# Designing a minibinder against a Marinomonas STAS domain protein

The target is a STAS domain-containing protein from Marinomonas, possibly a single domain of the full protein.

Target sequence: MSYVEIYDDLIKVKLFGVVNRFDDYTLEFLSDMKVSKIEFDFKNAETIDSYFVGLFFMLYTKGTISFDFYRVNNYCRDVLDMACVYQLVNY

Starting minibinder, 71 residues: QFEELKEEQRRIMDAWLRAVAARRAASSSSSSSSSSSSVDELIERLYKALMENFDMMLEMLEERRRRRALA

Co-folded model of the target and the binder:
């Protein structure tokens, strides 16, 4: 699950539980691509899978956006490390 | 096998990043040539390879979690 906070040049995406889909509202805002930064907050996330990783790669191809990951737990960190996303993210 | 998959992921990622950079350079021109279409195909193939390789590693990680949970 996720929910989103929108600022002028920033989107904050808060992840909850098992992250295996985003709702249409979240996808609409992410597709806007008018922001320079997207922050993913993993405080309440338990797991992510290839859905999140694939979406992240697609977001990266759409434009020059800065990404930050906050409060990543051990499992999600292992997944992100396997995907080699650390080169693309500030953390 | 896992280390081999991790090395492969890095190789595919490097190739994918180069293809994305090439597309970004091409899109800065107003040309609509067929060569930019060929870069799009390469990006798509590399994305699929990235995700296929990643899925194998993820399955291995999830299997290890299930085995530890049963201990």
């Amino acid at each position: 699950m996720s929910y989103v906070e929108i600022y002028d040049d920033l989107i904050k995406v808060k992840l909850f539980g098992v992250v295996n889909r985003f709702d249409d509202y979240t996808l609409e805002f992410l597709s806007d691509m008018k922001v320079s930064k997207i922050e993913f907050d993993f405080k309440n996330a338990e797991t992510i899978d290839s859905y999140f990783v694939g979406l992240f790669f697609m977001l990266y191809t759409k434009g020059t956006i800065s990404f930050d990951f906050y409060r990543v737990n051990n499992y999600c960190r292992d997944v992100l490390d396997m995907a080699c996303v650390y080169q693309l993210v500030n953390y | 096998q896992f280390e081999e998959l991790k090395e492969e992921q890095r190789r595919i990622m490097d190739a994918w990043l180069r293809a994305v950079a090439a597309r970004r350079a091409a899109s800065s021109s107003s040309s609509s040539s067929s060569s930019s279409s060929s870069v799009d195909e390469l990006i798509e193939r590399l994305y699929k390879a990235l995700m296929e390789n990643f899925d194998m590693m993820l399955e291995m990680l999830e299997e290890r979690r299930r085995r530890r949970a049963l201990a």

The site is largely helical. One stretch of the target runs from Asp49 to Thr64 and includes Phe57 and Tyr60. Another runs from Tyr75 to Leu88 and includes Met82 and Ala83. The binder meets them with two helices.

Every structure and binding outcome here comes from prediction rather than measurement. Each variant changes the running best, initially the starting design, and is compared with it.

## Variant 1

Problem: What follows from changing binder phenylalanine 2 to valine, arginine 10 to serine and tyrosine 47 to proline?

Solution: The variant ranks worse and is dropped. Tyr47 lay against target Gly54, Phe57 and Met58, whereas proline only grazes Phe57 and may distort the second helix. Val2 loses target Met82, and position 10 stays marginal. No single change can be blamed.

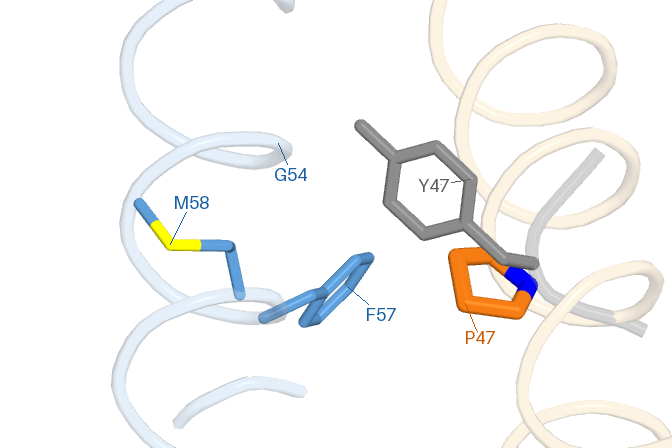
Tyrosine 47 (old, gray) to proline (new, orange), with target Gly54, Phe57 and Met58 (blue). Here and below, any dashes link polar atoms that lie close in one sampled model; the description keeps to bonds found in a majority of the models.

## Variant 2

Problem: How does the binder fare after changing aspartate 14 to leucine, arginine 23 to lysine and leucine 61 to isoleucine?

Solution: Predicted affinity holds about level, and the running best stays. Lys23 lacks arginine's hydrogen bond to the target's Thr61 backbone, Ile61 keeps target Met82 but loses Tyr75, and Leu14 gives up a faint contact with target Gln87. These contacts appear dispensable here.

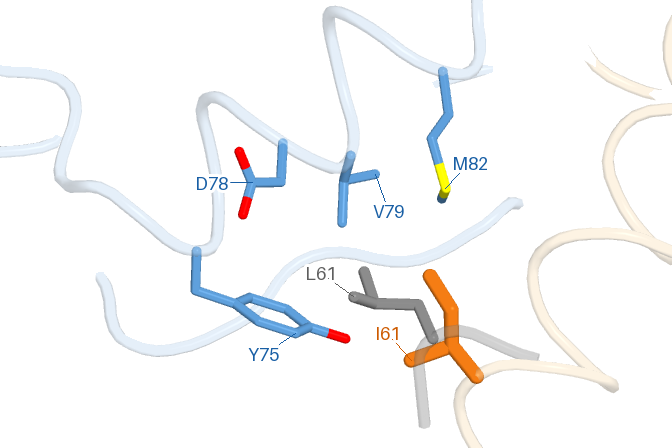
Leucine 61 to isoleucine, with target Tyr75, Asp78, Val79 and Met82.

## Variant 3

Problem: What does changing binder phenylalanine 2 to isoleucine do?

Solution: The ranking hardly moves, and the change is not kept. The ring rested on target Met82, which isoleucine only brushes, suggesting that this contact contributes little.

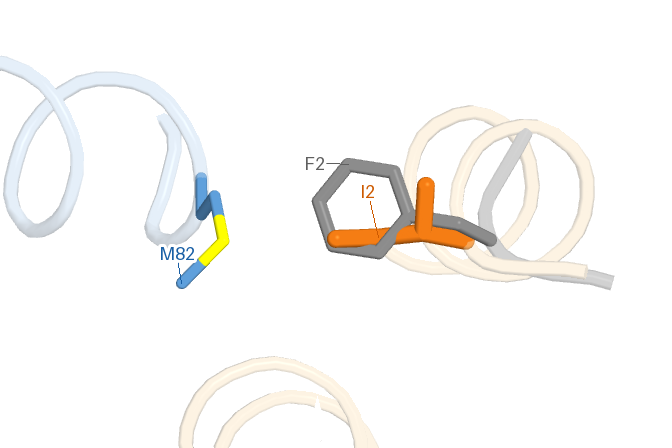
Phenylalanine 2 to isoleucine, with target Met82.

## Variant 4

Problem: What comes of changing binder arginine 24 to glutamine, tyrosine 47 to phenylalanine and phenylalanine 54 to tyrosine?

Solution: Computed binding is about the same, so none is adopted. Phe47 still covers target Gly54, Phe57 and Met58. Tyr54 retains most of the old packing and hydrogen-bonds to the target's Val79 backbone. Gln24 bonds to the target backbone at Thr61 instead of Tyr60 and Gly63. Either aromatic ring seems acceptable at 47 and 54.

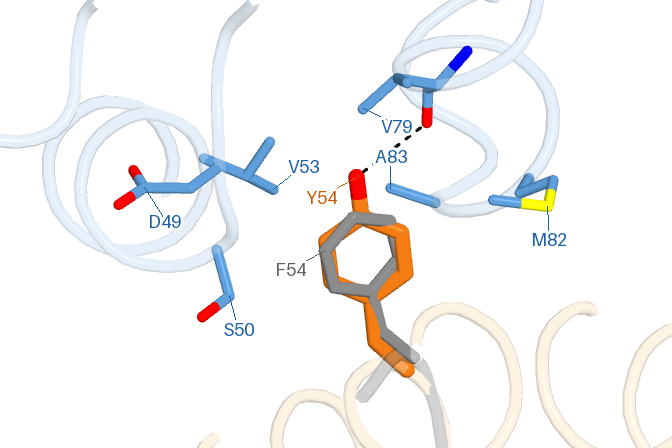
Phenylalanine 54 to tyrosine, with target Ser50, Val53, Val79, Met82 and Ala83.

## Variant 5

Problem: What is the effect of changing binder leucine 50 to proline?

Solution: The modelled interaction gets weaker, so leucine stays. Proline loses the packing against target Phe57. In the first helix, binder Gln9 also parts from target Cys84, and binder Leu17 from target Tyr60. Proline cannot donate a helical backbone hydrogen bond, so it may unsettle how both helices sit.

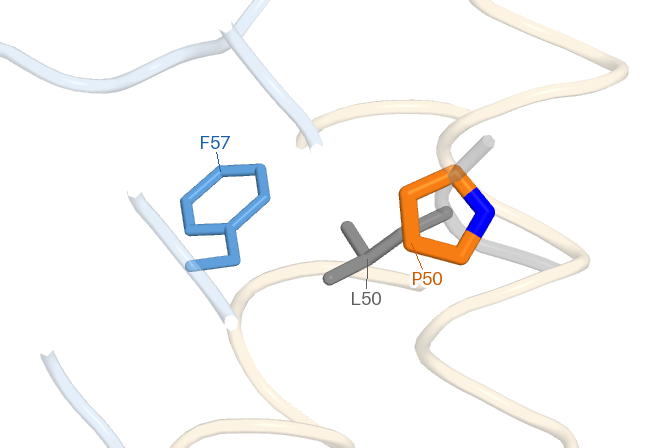
Leucine 50 to proline, with target Phe57.

## Variant 6

Problem: The binder changes are leucine 17 to histidine, leucine 50 to methionine and arginine 65 to proline. What results?

Solution: The variant ranks about level and is set aside. His17 keeps target Tyr60 and Leu88, adding a hydrogen bond to Tyr60, and Met50 preserves the hydrophobic contact with target Phe57. Pro65 loses target Tyr75, but a proline near the helix's end may be less disruptive than one within the interface.

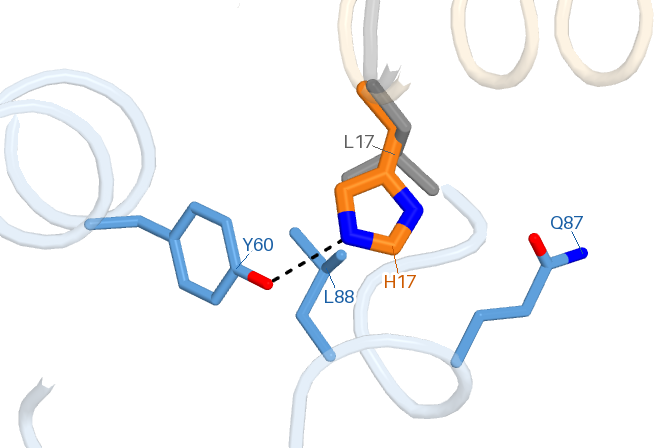
Leucine 17 to histidine, with target Tyr60, Gln87 and Leu88.

## Variant 7

Problem: How does changing binder serine 35 to alanine affect the ranking?

Solution: It is essentially unchanged, and serine remains. Neither side chain makes a lasting contact with the target.

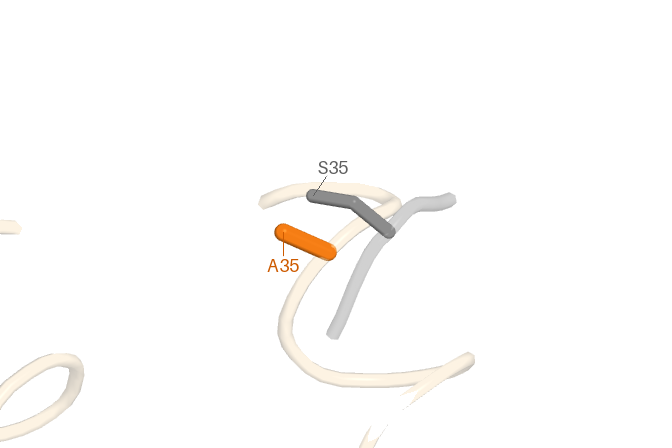
Serine 35 to alanine, with no target residue near enough to draw.

## Variant 8

Problem: What happens on changing binder glutamine 9 to asparagine, tyrosine 47 to arginine and leucine 50 to proline?

Solution: Predicted affinity decreases sharply, and the variant is discarded. Gln9 lay against target Ala83 and Cys84, while Tyr47 and Leu50 shared target Phe57. The binder can no longer be placed reliably, so its new contacts are unknown. Pro50 is unfavorable alone, and a charge facing this hydrophobic patch plausibly adds to the damage.

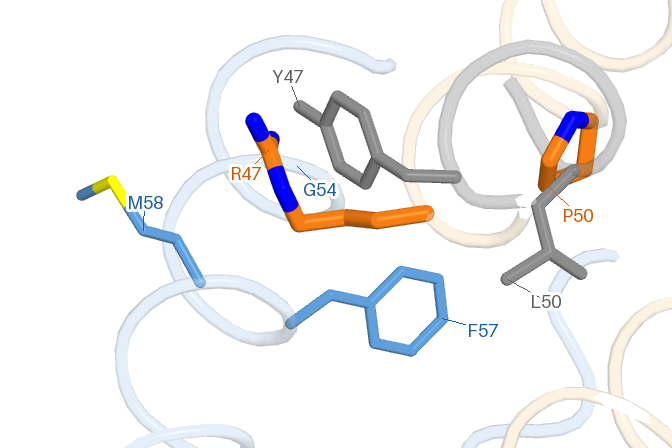
Tyrosine 47 to arginine and leucine 50 to proline, with target Gly54, Phe57 and Met58.

## Variant 9

Problem: Where does changing binder methionine 13 to valine leave the design?

Solution: Computed binding goes up, making this the running best. Valine touches target Phe57 and Cys84 from the first helix, as methionine did. Elsewhere, binder Lys6 gains a salt bridge to target Asp81, binder Trp16 reaches target Leu88, and binder Tyr47 hydrogen-bonds to the target's Gly54 backbone. Binder Met51 and Asp55 let go of target Phe57 and Ser50, respectively. The shorter side chain may let the helices settle differently.

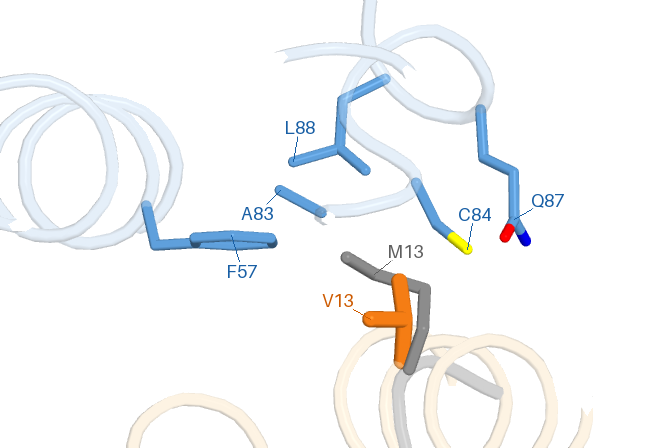
Methionine 13 to valine, with target Phe57, Ala83, Cys84, Gln87 and Leu88.

## Variant 10

Problem: What does changing binder glutamate 59 to aspartate do?

Solution: The modelled interaction is much as before, and glutamate stays. The charge is conserved, and neither residue steadily engages the target.

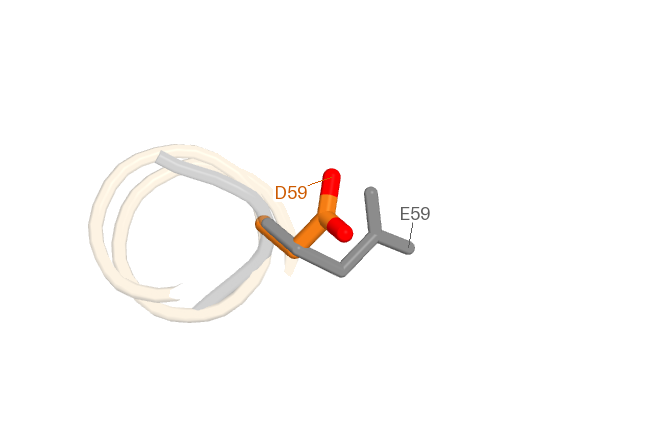
Glutamate 59 to aspartate, with no target residue near enough to draw.

## Variant 11

Problem: How does the binder respond to changing arginine 65 to histidine?

Solution: It ranks about the same, and the change is not carried forward. Histidine leans on target Tyr75 as arginine did. Binder Glu62 loses a hydrogen bond to that tyrosine, while binder Leu61 picks up target Val79.

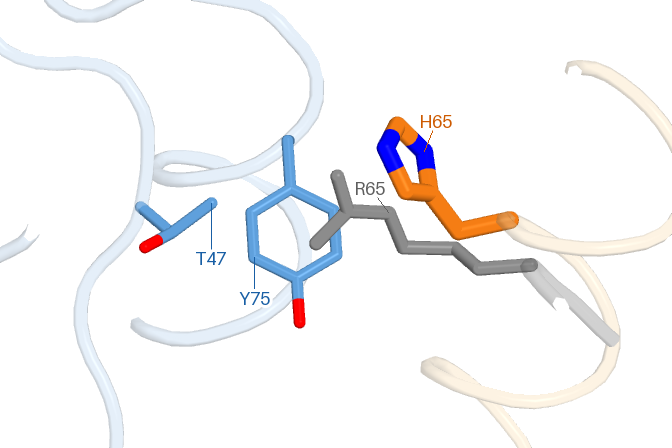
Arginine 65 to histidine, with target Thr47 and Tyr75.

## Variant 12

Problem: What follows from changing binder phenylalanine 54 to valine?

Solution: Computed binding goes down, so phenylalanine is retained. Its ring spanned both stretches of the site, touching target Ser50, Val53, Val79, Met82 and Ala83. Valine reaches only Ser50, and several first-helix contacts disappear, although others form. Since tyrosine is tolerated in variant 4, this spot probably needs a ring's bulk.

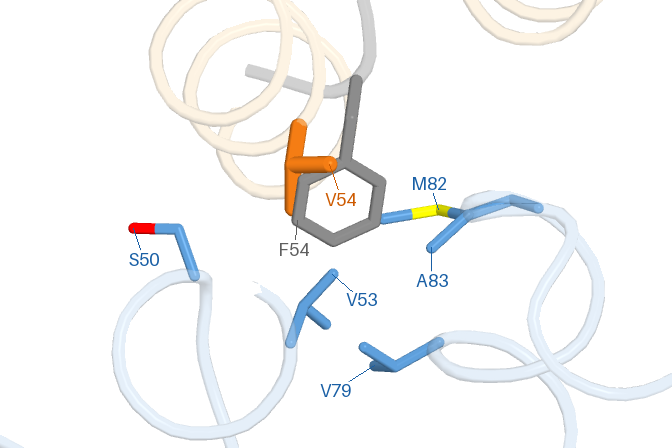
Phenylalanine 54 to valine, with target Ser50, Val53, Val79, Met82 and Ala83.

## Variant 13

Problem: What is the effect of changing binder leucine 61 to tryptophan?

Solution: Predicted affinity increases, and Trp61 joins Val13 in the running best. Leucine touched target Tyr75 and Met82 from the second helix. Tryptophan keeps both and adds Asp78 and Val79, although binder Leu58 loses target Met82. The broad ring probably helps by covering more of this target helix.

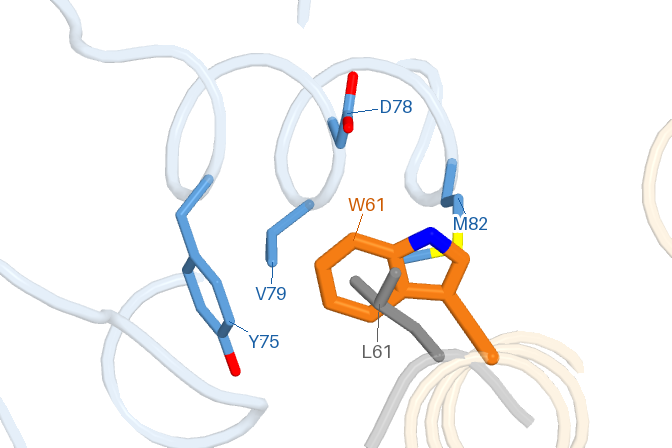
Leucine 61 to tryptophan, with target Tyr75, Asp78, Val79 and Met82.

## Variant 14

Problem: What happens when the only binder change is arginine 24 to glutamine?

Solution: The variant ranks better and becomes the running best. Arginine lay against target Tyr60 and hydrogen-bonded to the backbone of Tyr60 and Gly63. Glutamine merely skims target Lys62 and Gly63, while binder Val20 shifts from target Tyr60 to Thr61. These contacts do not explain the gain. Variant 4 includes the same change without benefit, so context may matter.

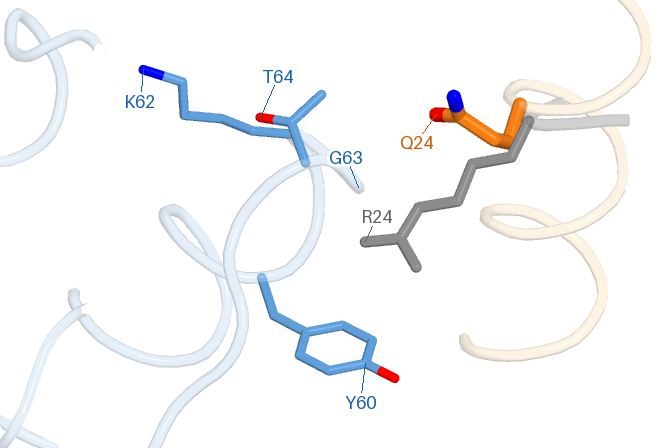
Arginine 24 to glutamine, with target Tyr60, Lys62, Gly63 and Thr64.

## Variant 15

Problem: What comes of changing binder tryptophan 16 to leucine, leucine 17 to lysine and serine 27 to isoleucine?

Solution: The modelled interaction gets stronger, and all three are kept. Trp16 touched target Phe57, Tyr60, Thr61 and Leu88, of which leucine retains only Thr61. Lys17 keeps target Leu88 but loses Tyr60, and position 27 stays off the interface. Meanwhile, binder Val13 gains target Gln87 and Leu88, and binder Arg10 forms a backbone hydrogen bond with that Gln87. Less bulk may let the first helix sit closer, but no change is isolated.

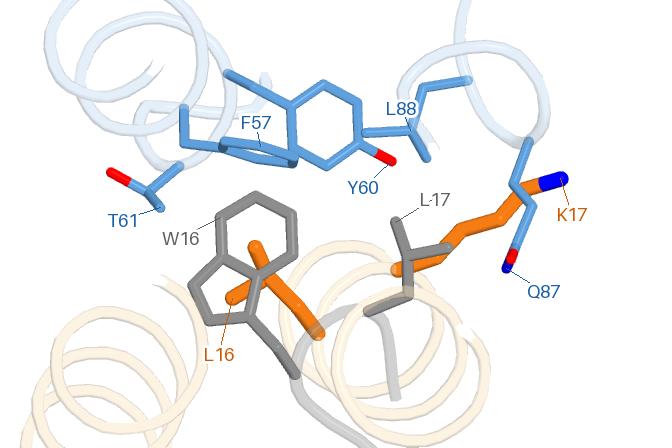
Tryptophan 16 to leucine and leucine 17 to lysine, with target Phe57, Tyr60, Thr61, Gln87 and Leu88.

## Variant 16

Problem: How does changing binder lysine 6 to arginine turn out?

Solution: Predicted affinity barely shifts, and lysine stays. In the running best, Lys6 only brushes target Asp81 and Cys84. Arginine keeps the charge and is similarly peripheral, grazing Cys84.

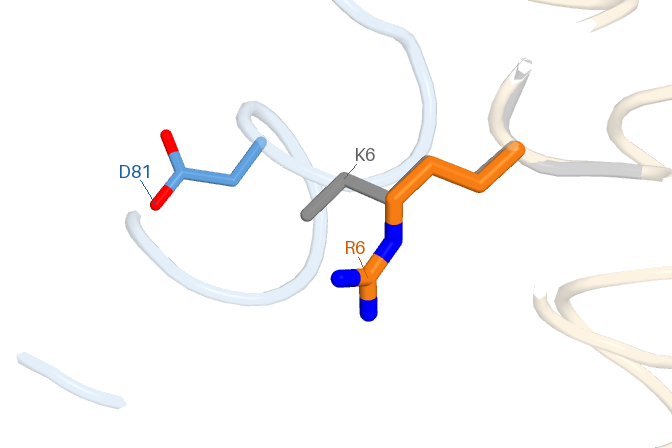
Lysine 6 to arginine, with target Asp81.

## Variant 17

Problem: What does changing binder glutamine 9 to leucine do?

Solution: Computed binding stays roughly level, so glutamine remains. Leucine still rests on target Ala83 and Cys84 but cannot hydrogen-bond to the Ala83 backbone. New packing between binder Arg10 and target Cys84 may offset that loss.

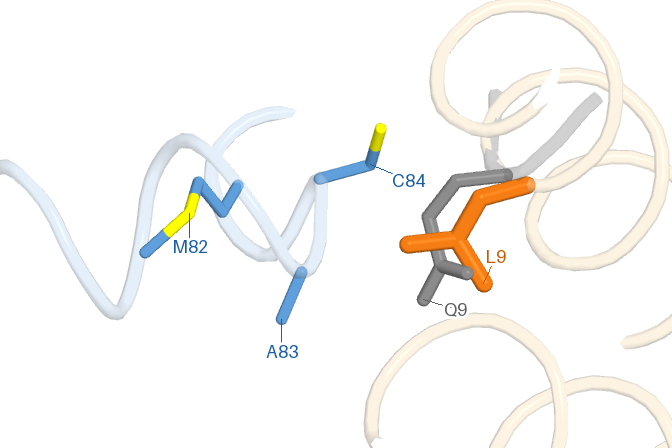
Glutamine 9 to leucine, with target Met82, Ala83 and Cys84.

## Variant 18

Problem: How does the binder fare after changing lysine 17 to alanine?

Solution: It ranks about the same, and the change is not adopted. Lysine lay against target Leu88, whereas alanine only skims target Tyr60 and Leu88. A long side chain seems unnecessary here.

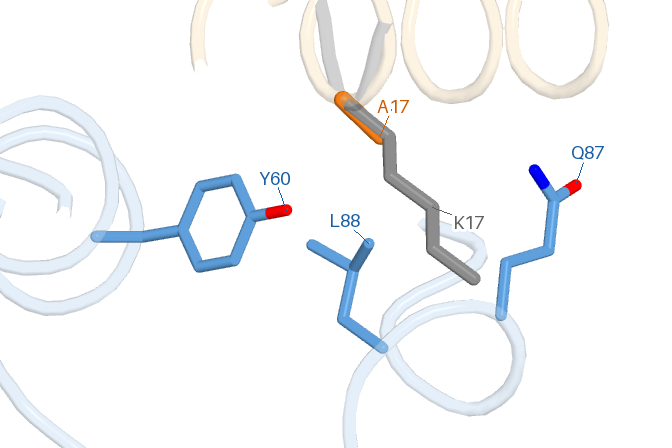
Lysine 17 to alanine, with target Tyr60, Gln87 and Leu88.

## The overall best design

Variant 15 is the overall best, ranking far better than the start, with a confidently predicted interface. It carries methionine 13 to valine, tryptophan 16 to leucine, leucine 17 to lysine, arginine 24 to glutamine, serine 27 to isoleucine and leucine 61 to tryptophan.

Final sequence: QFEELKEEQRRIVDALKRAVAARQAAISSSSSSSSSSSVDELIERLYKALMENFDMMLEMWEERRRRRALA

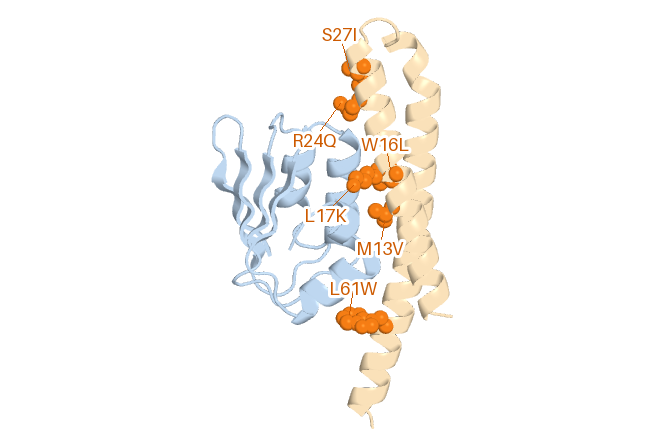
The final complex, with the target pale blue, the binder pale orange and side chains that differ from the start as orange spheres.

## What this target wants from a binder

The predictions favor an unbroken second helix with a large hydrophobic face. That means an aromatic ring at binder position 47 over target Gly54, Phe57 and Met58, and leucine or methionine at 50 against target Phe57. Another ring at binder position 54 bridges target Val53 and Met82, and tryptophan at 61 covers the target helix from Tyr75 to Met82.

On the first helix, they favor compact valine at 13 against target Phe57 and Cys84, and glutamine at 24, at least alongside Val13 and Trp61. Binder Leu16, Lys17 and Ile27 are supported only as a group. Binder positions 2, 6, 9, 17, 35, 59 and 65 each accept a substitution with little effect.

The predictions disfavor proline within the second helix's contact region and a small side chain at 54. Removing the ring at 47 also looks risky, although it is only tried together with other changes.